# Side-chain swaps in a minibinder against a lysozyme inhibitor domain

The starting design is a 93-residue minibinder that lays two helices across the strands and loops of its target, the C-type lysozyme inhibitor domain-containing protein of Thiolapillus brandeum.

Target: MIRKGLPILALAALMGGCSAMPPARQIHYRCDNDYPLRVELDGQQARIHLHDRTLVLPRRPDMKGERYVSDDRQQLFLRKGDQAVLAVSAGHGILRCTEVP

Starting design: QEEEEEEEEEEEEEEELYEKMFEMILRLMEIFKKSMESLDKAITSLEKKLSKTGGKDKKIEREIEELQRLYRRNMTQFIDLAEEILEQFARSQ

Predicted structure:
């Protein structure tokens, strides 16, 4: 393996694999009843930080717009401009959120 | 130039459709939110009642459980309908 010049290729593959992921974008929202929400987006999933837990929702493919839904369809996060909707079946209900600076 | 114009027109149409869908989901959310808030208030009121009995009234416990089931059904219905709206948009692409 090493004697075939693969060390350079293997190193490049590792570097490419590790450094290809863009950093997560962090967005802060103010939701209904002044509930604060911090969301991290990396293009493939949304990490949604609630007071009591963090949700990880995969992005739905094949669609313009930002739509994130749990596999069991009990949680939904949608984004459009500075507006968002968060639905969480356990504890938080349905929140309308507006992005804050 | 002709391909560039067509591509811009398609992007504008897609954005317009997503805007309409998001608007529909917001309206749907307001309906479900009112129903769920009413259920949540009823649950909270019964939980206070149950606390005053020392947590020992089985009739109140069952009533709370029923309202909690209704609350979860409302959430599932909202998410399912919102997903159906978004799936219609995806098919129109």
């Amino acid at each position: 393996m090493i004697r075939k010049g693969l060390p350079i290729l293997a190193l490049a593959a590792l570097m490419g694999g590790c450094s290809a992921m863009p950093p997560a974008r962090q967005i802060h929202y103010r939701c209904d009843n002044d509930y604060p929400l911090r969301v991290e987006l990396d293009g493939q999933q949304a990490r949604i930080h609630l007071h009591d837990r963090t949700l990880v929702l995969p992005r739905r493919p094949d669609m313009k717009g930002e739509r994130y839904v749990s596999d069991d369809r009990q949680q939904l996060f949608l984004r459009k401009g500075d507006q968002a909707v968060l639905a969480v079946s356990a504890g938080h209900g349905i929140l309308r959120c507006t992005e804050v600076p | 130039q002709e391909e560039e114009e067509e591509e811009e027109e398609e992007e504008e149409e897609e954005e317009e459709l997503y805007e309409k869908m998001f608007e529909m989901i917001l309206r749907l959310m307001e309906i479900f939110k009112k129903s769920m808030e009413s259920l949540d208030k009823a649950i909270t009121s019964l939980e206070k009642k149950l606390s005053k009995t020392g947590g020992k009234d089985k009739k109140i416990e069952r009533e709370i459980e029923e309202l909690q089931r209704l609350y979860r059904r409302n959430m599932t219905q909202f998410i399912d309908l919102a997903e159906e709206i978004l799936e219609q948009f995806a098919r129109s692409q």

Binder residues F22, I25, M29, M75, F78 and L86 cover a hydrophobic stretch that includes target L78, V85, A87 and I94. Around it, binder glutamates pair with target lysines and arginines. Every structure and binding outcome here is computed, not measured.

## Trial 1: Y71R and F78I

On binder helix 2, Y71 grazes target S89, H92 and G93, while F78 rests on target A87 and I94. Do Y71R and F78I improve complementarity at the interface?

Prediction: No, binding worsens. R71 hydrogen-bonds to the target backbone at S89 and G91, but I78 loses target A87. Thinner packing may be responsible, though neither swap is tested alone.

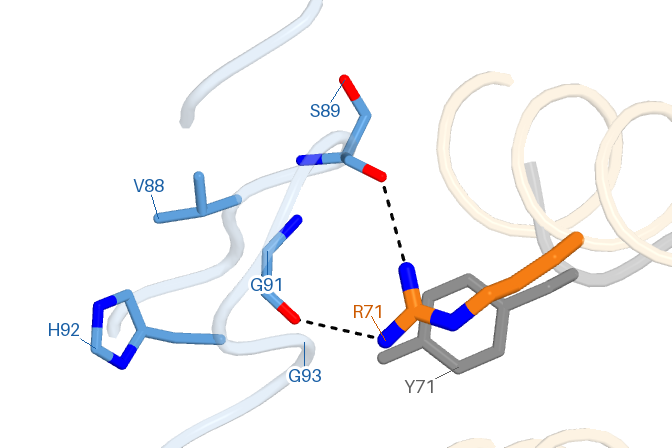
Y71R near target V88, S89, G91, H92 and G93, with the old side chain gray, the new orange and target residues blue. These views use one predicted model apiece and draw its polar contacts as dashes; the text follows the consensus of the predictions, so the two can differ.

## Trial 2: A90K

A90, late in binder helix 2, just reaches target D62. Does A90K make this a better binder?

Prediction: No, it's about the same. K90 gains a salt bridge with target D62 and contact with target M63. Binder E87 now also lies near D62, and their repulsion may offset the gain.

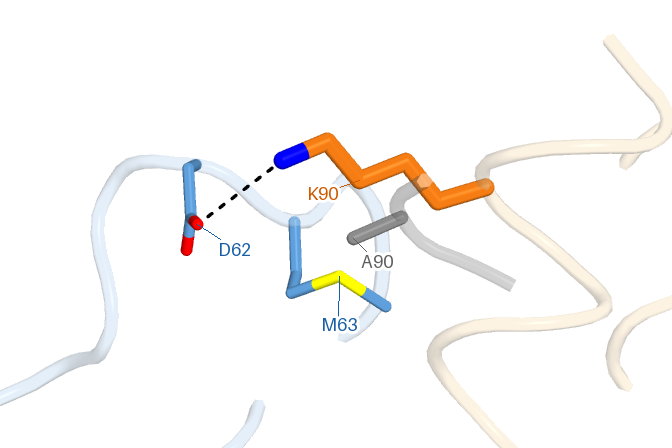
A90K beside target D62 and M63.

## Trial 3: Q88E

Q88, on binder helix 2, has no lasting target contact. Is binding preserved, improved, or reduced following Q88E?

Prediction: Preserved. E88 finds no partner either, which probably explains the tolerance.

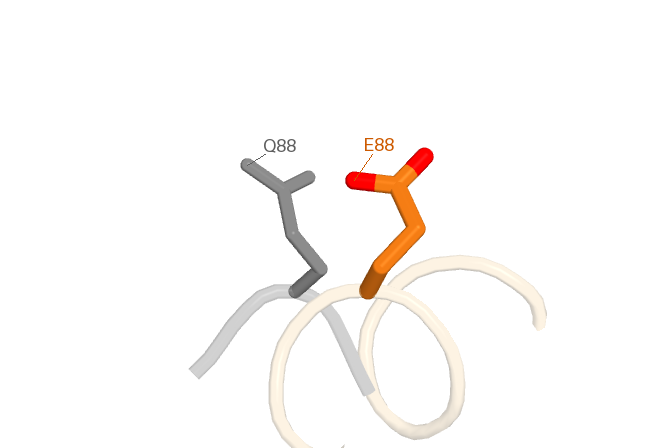
Q88E, with no target residue close enough to draw.

## Trial 4: D40N

D40, on binder helix 1, sits clear of the target. Does D40N confer improved recognition?

Prediction: No; recognition is essentially unaffected. N40 also stays clear, so the lost charge seems unimportant.

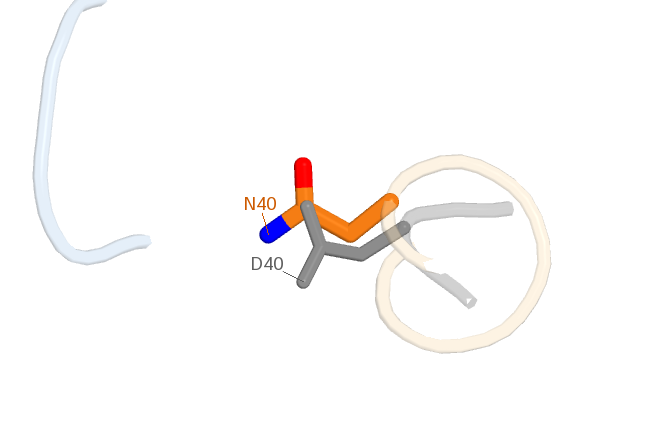
D40N, with no target residue in drawing range.

## Trial 5: E11K

E11, early in binder helix 1, forms a salt bridge with target K64. Is E11K likely to hurt the interaction?

Prediction: No, it probably stays the same. K11 loses the bridge, suggesting that this pairing contributes little. The starting design remains the baseline.

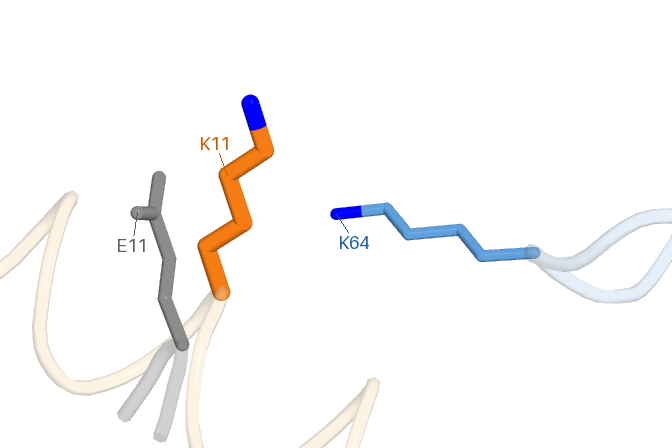
E11K near target K64.

## Trial 6: D40N and E83N

Binder D40 has no target partner. E83, on helix 2, forms salt bridges with target R60 and R73 and touches target V69. Do D40N and E83N render the binder less effective?

Prediction: No, more effective, and both swaps enter the baseline. N83 hydrogen-bonds to target R67 and lies against target R73. Since D40N alone is neutral, E83N probably brings the gain. A neutral amide may cost less to shield from water than a carboxylate.

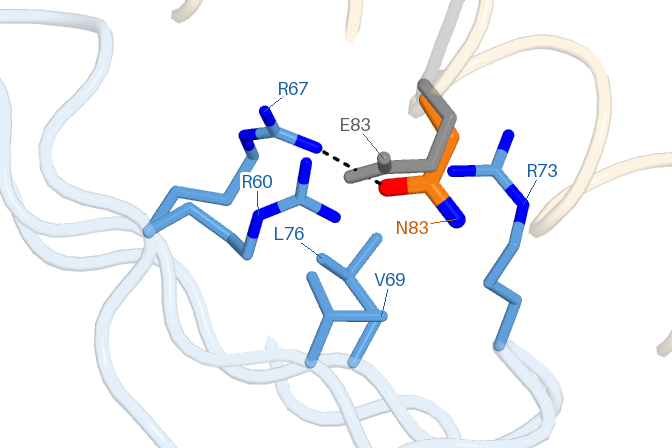
E83N among target R60, R67, V69, R73 and L76.

## Trial 7: F22S

F22, on binder helix 1, nestles among target L78, R79, K80, Q83, A84 and V85. Does F22S improve complementarity?

Prediction: No, binding worsens greatly. S22 only brushes target K80, and binder Y18 loses its hydrogen bond to the backbone of target R79. Serine presumably leaves the ring's space unfilled.

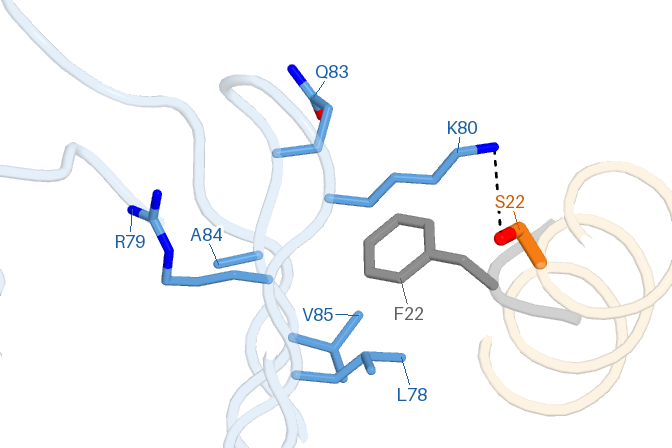
F22S with target L78, R79, K80, Q83, A84 and V85.

## Trial 8: F32V

F32, on binder helix 1, skims target I94. Does F32V make this a better binder?

Prediction: No, it's much the same. V32 touches that residue just as lightly, so the ring appears dispensable.

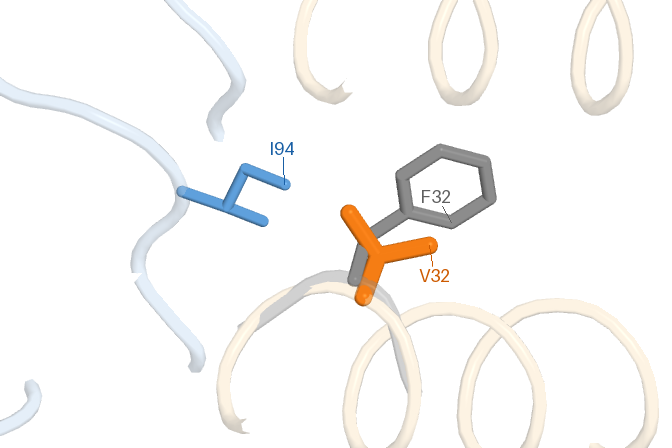
F32V beside target I94.

## Trial 9: F22E

Binder F22 spans the target strands bearing L78 and V85. Is binding preserved, improved, or reduced following F22E?

Prediction: Sharply reduced. E22 forms a salt bridge with target K80 but gives up the ring's other contacts, and binder Y18 again loses its bond to target R79. Like serine, glutamate apparently cannot replace a broad hydrophobic surface.

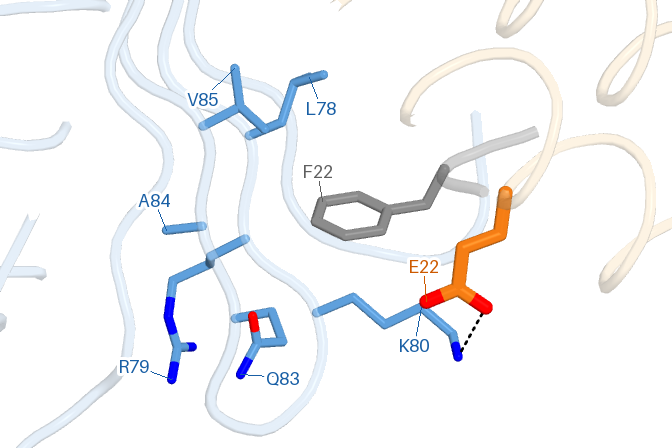
F22E with target L78, R79, K80, Q83, A84 and V85.

## Trial 10: A82R

A82, on binder helix 2, makes faint contact with target L76. Does A82R confer improved recognition?

Prediction: No, recognition worsens. R82 presses on target L76 and hydrogen-bonds to the backbone of target R73, but binder K33 and M36 lose their packing against target I94. The added bulk may shift how the helices sit.

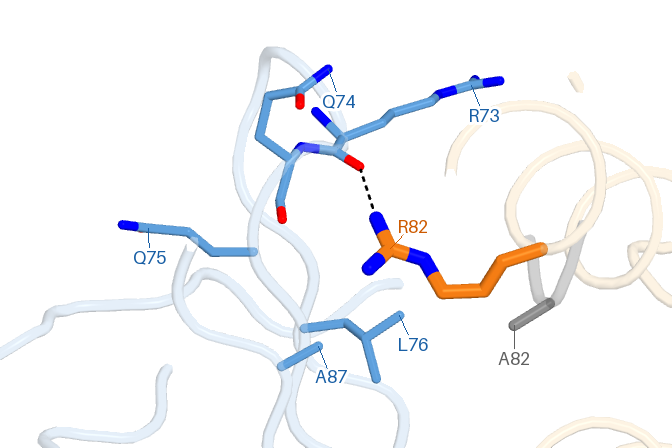
A82R near target R73, Q74, Q75, L76 and A87.

## Trial 11: F89A

F89, near the end of binder helix 2, makes no consistent target contact. Is F89A likely to hurt the interaction?

Prediction: No, it should actually help, and it joins the baseline. A89 settles against target M63, perhaps because removing the ring lets the helix end approach that loop.

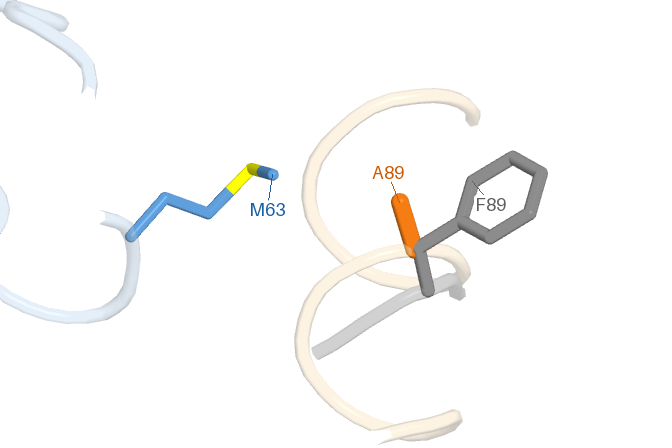
F89A beside target M63.

## Trial 12: K33R

K33, on binder helix 1, forms a salt bridge with target D32 and leans on target I94. Does K33R render the binder less effective?

Prediction: No; about equally effective. R33 keeps both contacts, so either long, positive side chain seems to serve. The baseline retains lysine.

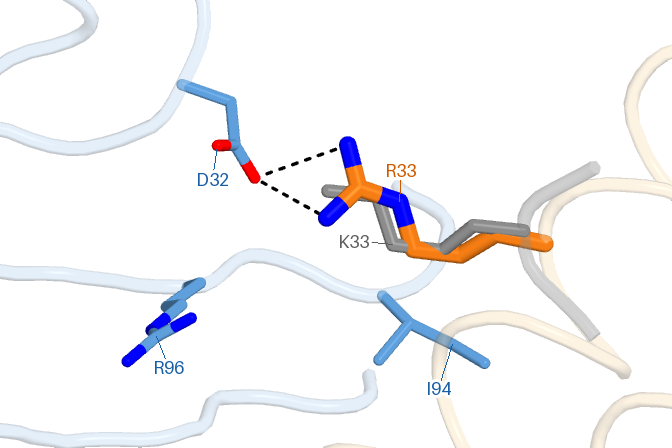
K33R near target D32, I94 and R96.

## Trial 13: M36V and N83E

Binder M36, on helix 1, touches target I94, while binder N83 engages target R67 and R73. Do M36V and N83E improve complementarity?

Prediction: No, binding is far worse. V36 still meets target I94. E83 forms salt bridges with target R60, R67 and R73, while binder E87 loses its bridge to R67. Trial 6 casts suspicion on the restored glutamate, although M36V may contribute.

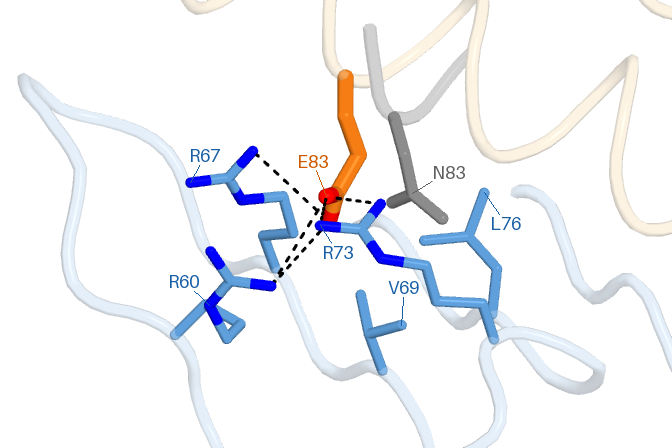
N83E among target R60, R67, V69, R73 and L76.

## Trial 14: E16R

E16, on binder helix 1, has no regular target partner. Does E16R make this a better binder?

Prediction: No, it's hardly different. R16 also lacks a partner, which is likely why reversing the charge matters little.

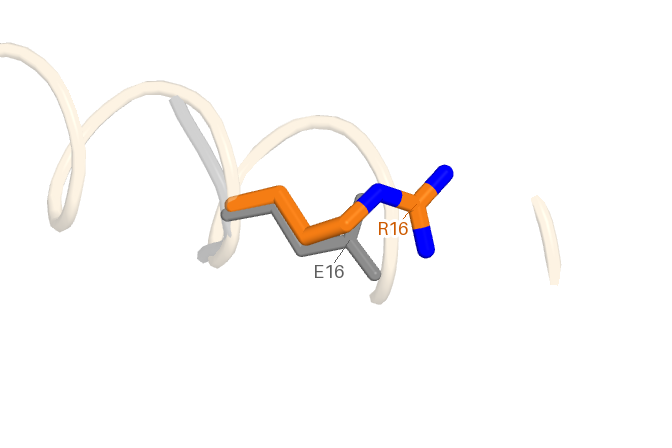
E16R, with no target residue near enough to show.

## Trial 15: M29A and M36V

On binder helix 1, M29 contacts target V85, I94 and R96, and M36 also meets target I94. Is binding preserved, improved, or reduced following M29A and M36V?

Prediction: Preserved. A29 retains only target R96, and V36 loses contact. New interactions may compensate: binder E30 pairs with target R96, and binder K33 hydrogen-bonds to the backbone of target I94. The baseline keeps both methionines.

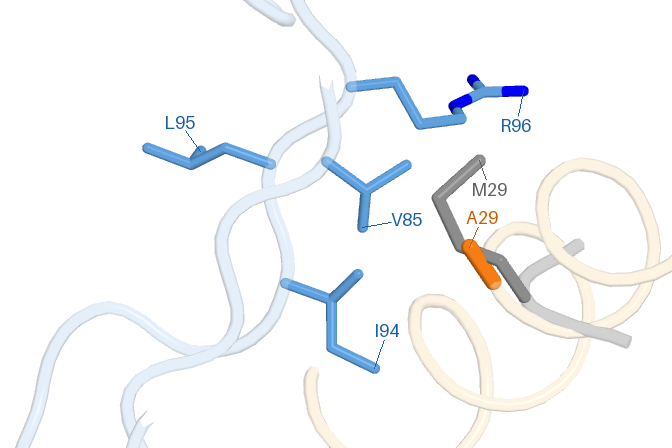
M29A near target V85, I94, L95 and R96.

## Trial 16: A82V and A90K

Binder A82 grazes target L76, and binder A90 now rests against target D62 and M63. Do A82V and A90K confer improved recognition?

Prediction: No, recognition worsens. V82 sits against target L76, while K90 forms a salt bridge with target D62 but leaves target M63. Crowding at binder position 82 would fit trial 10. However, A90K is neutral only on an earlier baseline, so either swap could be responsible.

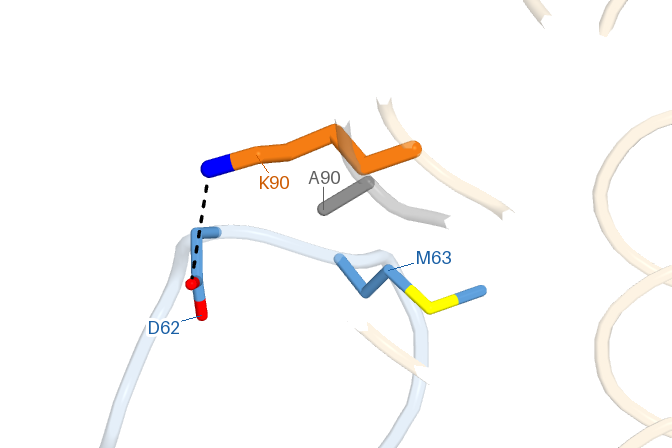
A90K with target D62 and M63.

## Trial 17: L86R

L86, on binder helix 2, lies against target M63, R67 and L78. Is L86R likely to hurt the interaction?

Prediction: Yes, it likely hurts. R86 gains a salt bridge with target D62 but loses target M63. This partly hydrophobic site probably suits leucine better than a charged group.

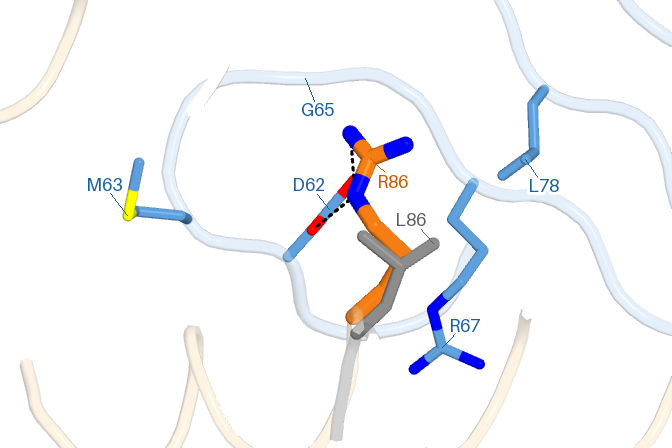
L86R among target D62, M63, G65, R67 and L78.

## Trial 18: M75I

M75, on binder helix 2, touches target V88, S89, G93 and I94. Does M75I render the binder less effective?

Prediction: No, more effective, and the swap is carried forward. I75 keeps these partners except target V88, so the contacts do not explain the gain. Isoleucine's lower flexibility might help.

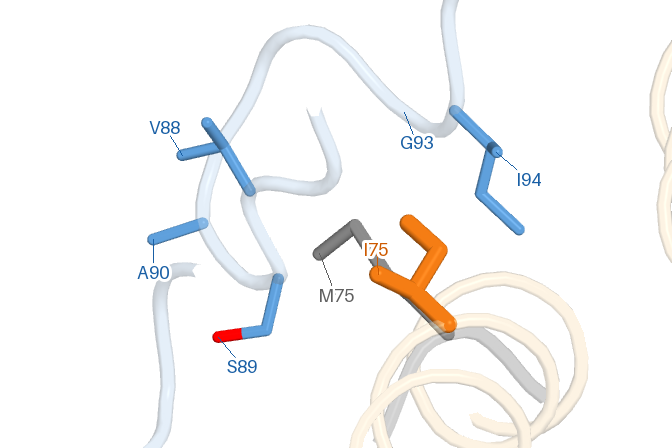
M75I near target V88, S89, A90, G93 and I94.

## The resulting design

The best design carries D40N, M75I, E83N and F89A. It is predicted to bind far better than the start, with a confidently modelled interface.

Final design: QEEEEEEEEEEEEEEELYEKMFEMILRLMEIFKKSMESLNKAITSLEKKLSKTGGKDKKIEREIEELQRLYRRNITQFIDLANEILEQAARSQ

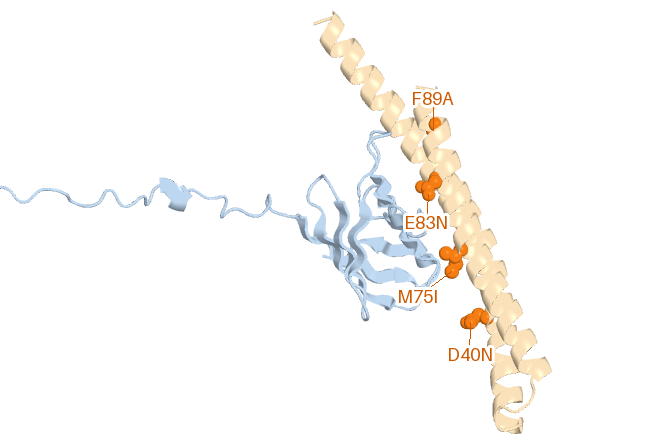
The final complex, with the target pale blue, the binder pale orange and the changed side chains as orange spheres.

## What this target wants

The predictions favor hydrophobic coverage of the target's strands. On the binder, that means a large ring at position 22, leucine at 86, isoleucine over methionine at 75 and, less certainly, phenylalanine at 78. They also favor alanine at binder positions 82 and 89, facing target L76 and M63 respectively, and neutral asparagine over glutamate at binder position 83, beside the target's arginines. Binder positions 11, 16, 32, 40 and 88 tolerate the swaps tried.

The predictions argue against small polar or acidic side chains at binder position 22, bulk at 82, and trading hydrophobic packing for a salt bridge, as both F22E and L86R do.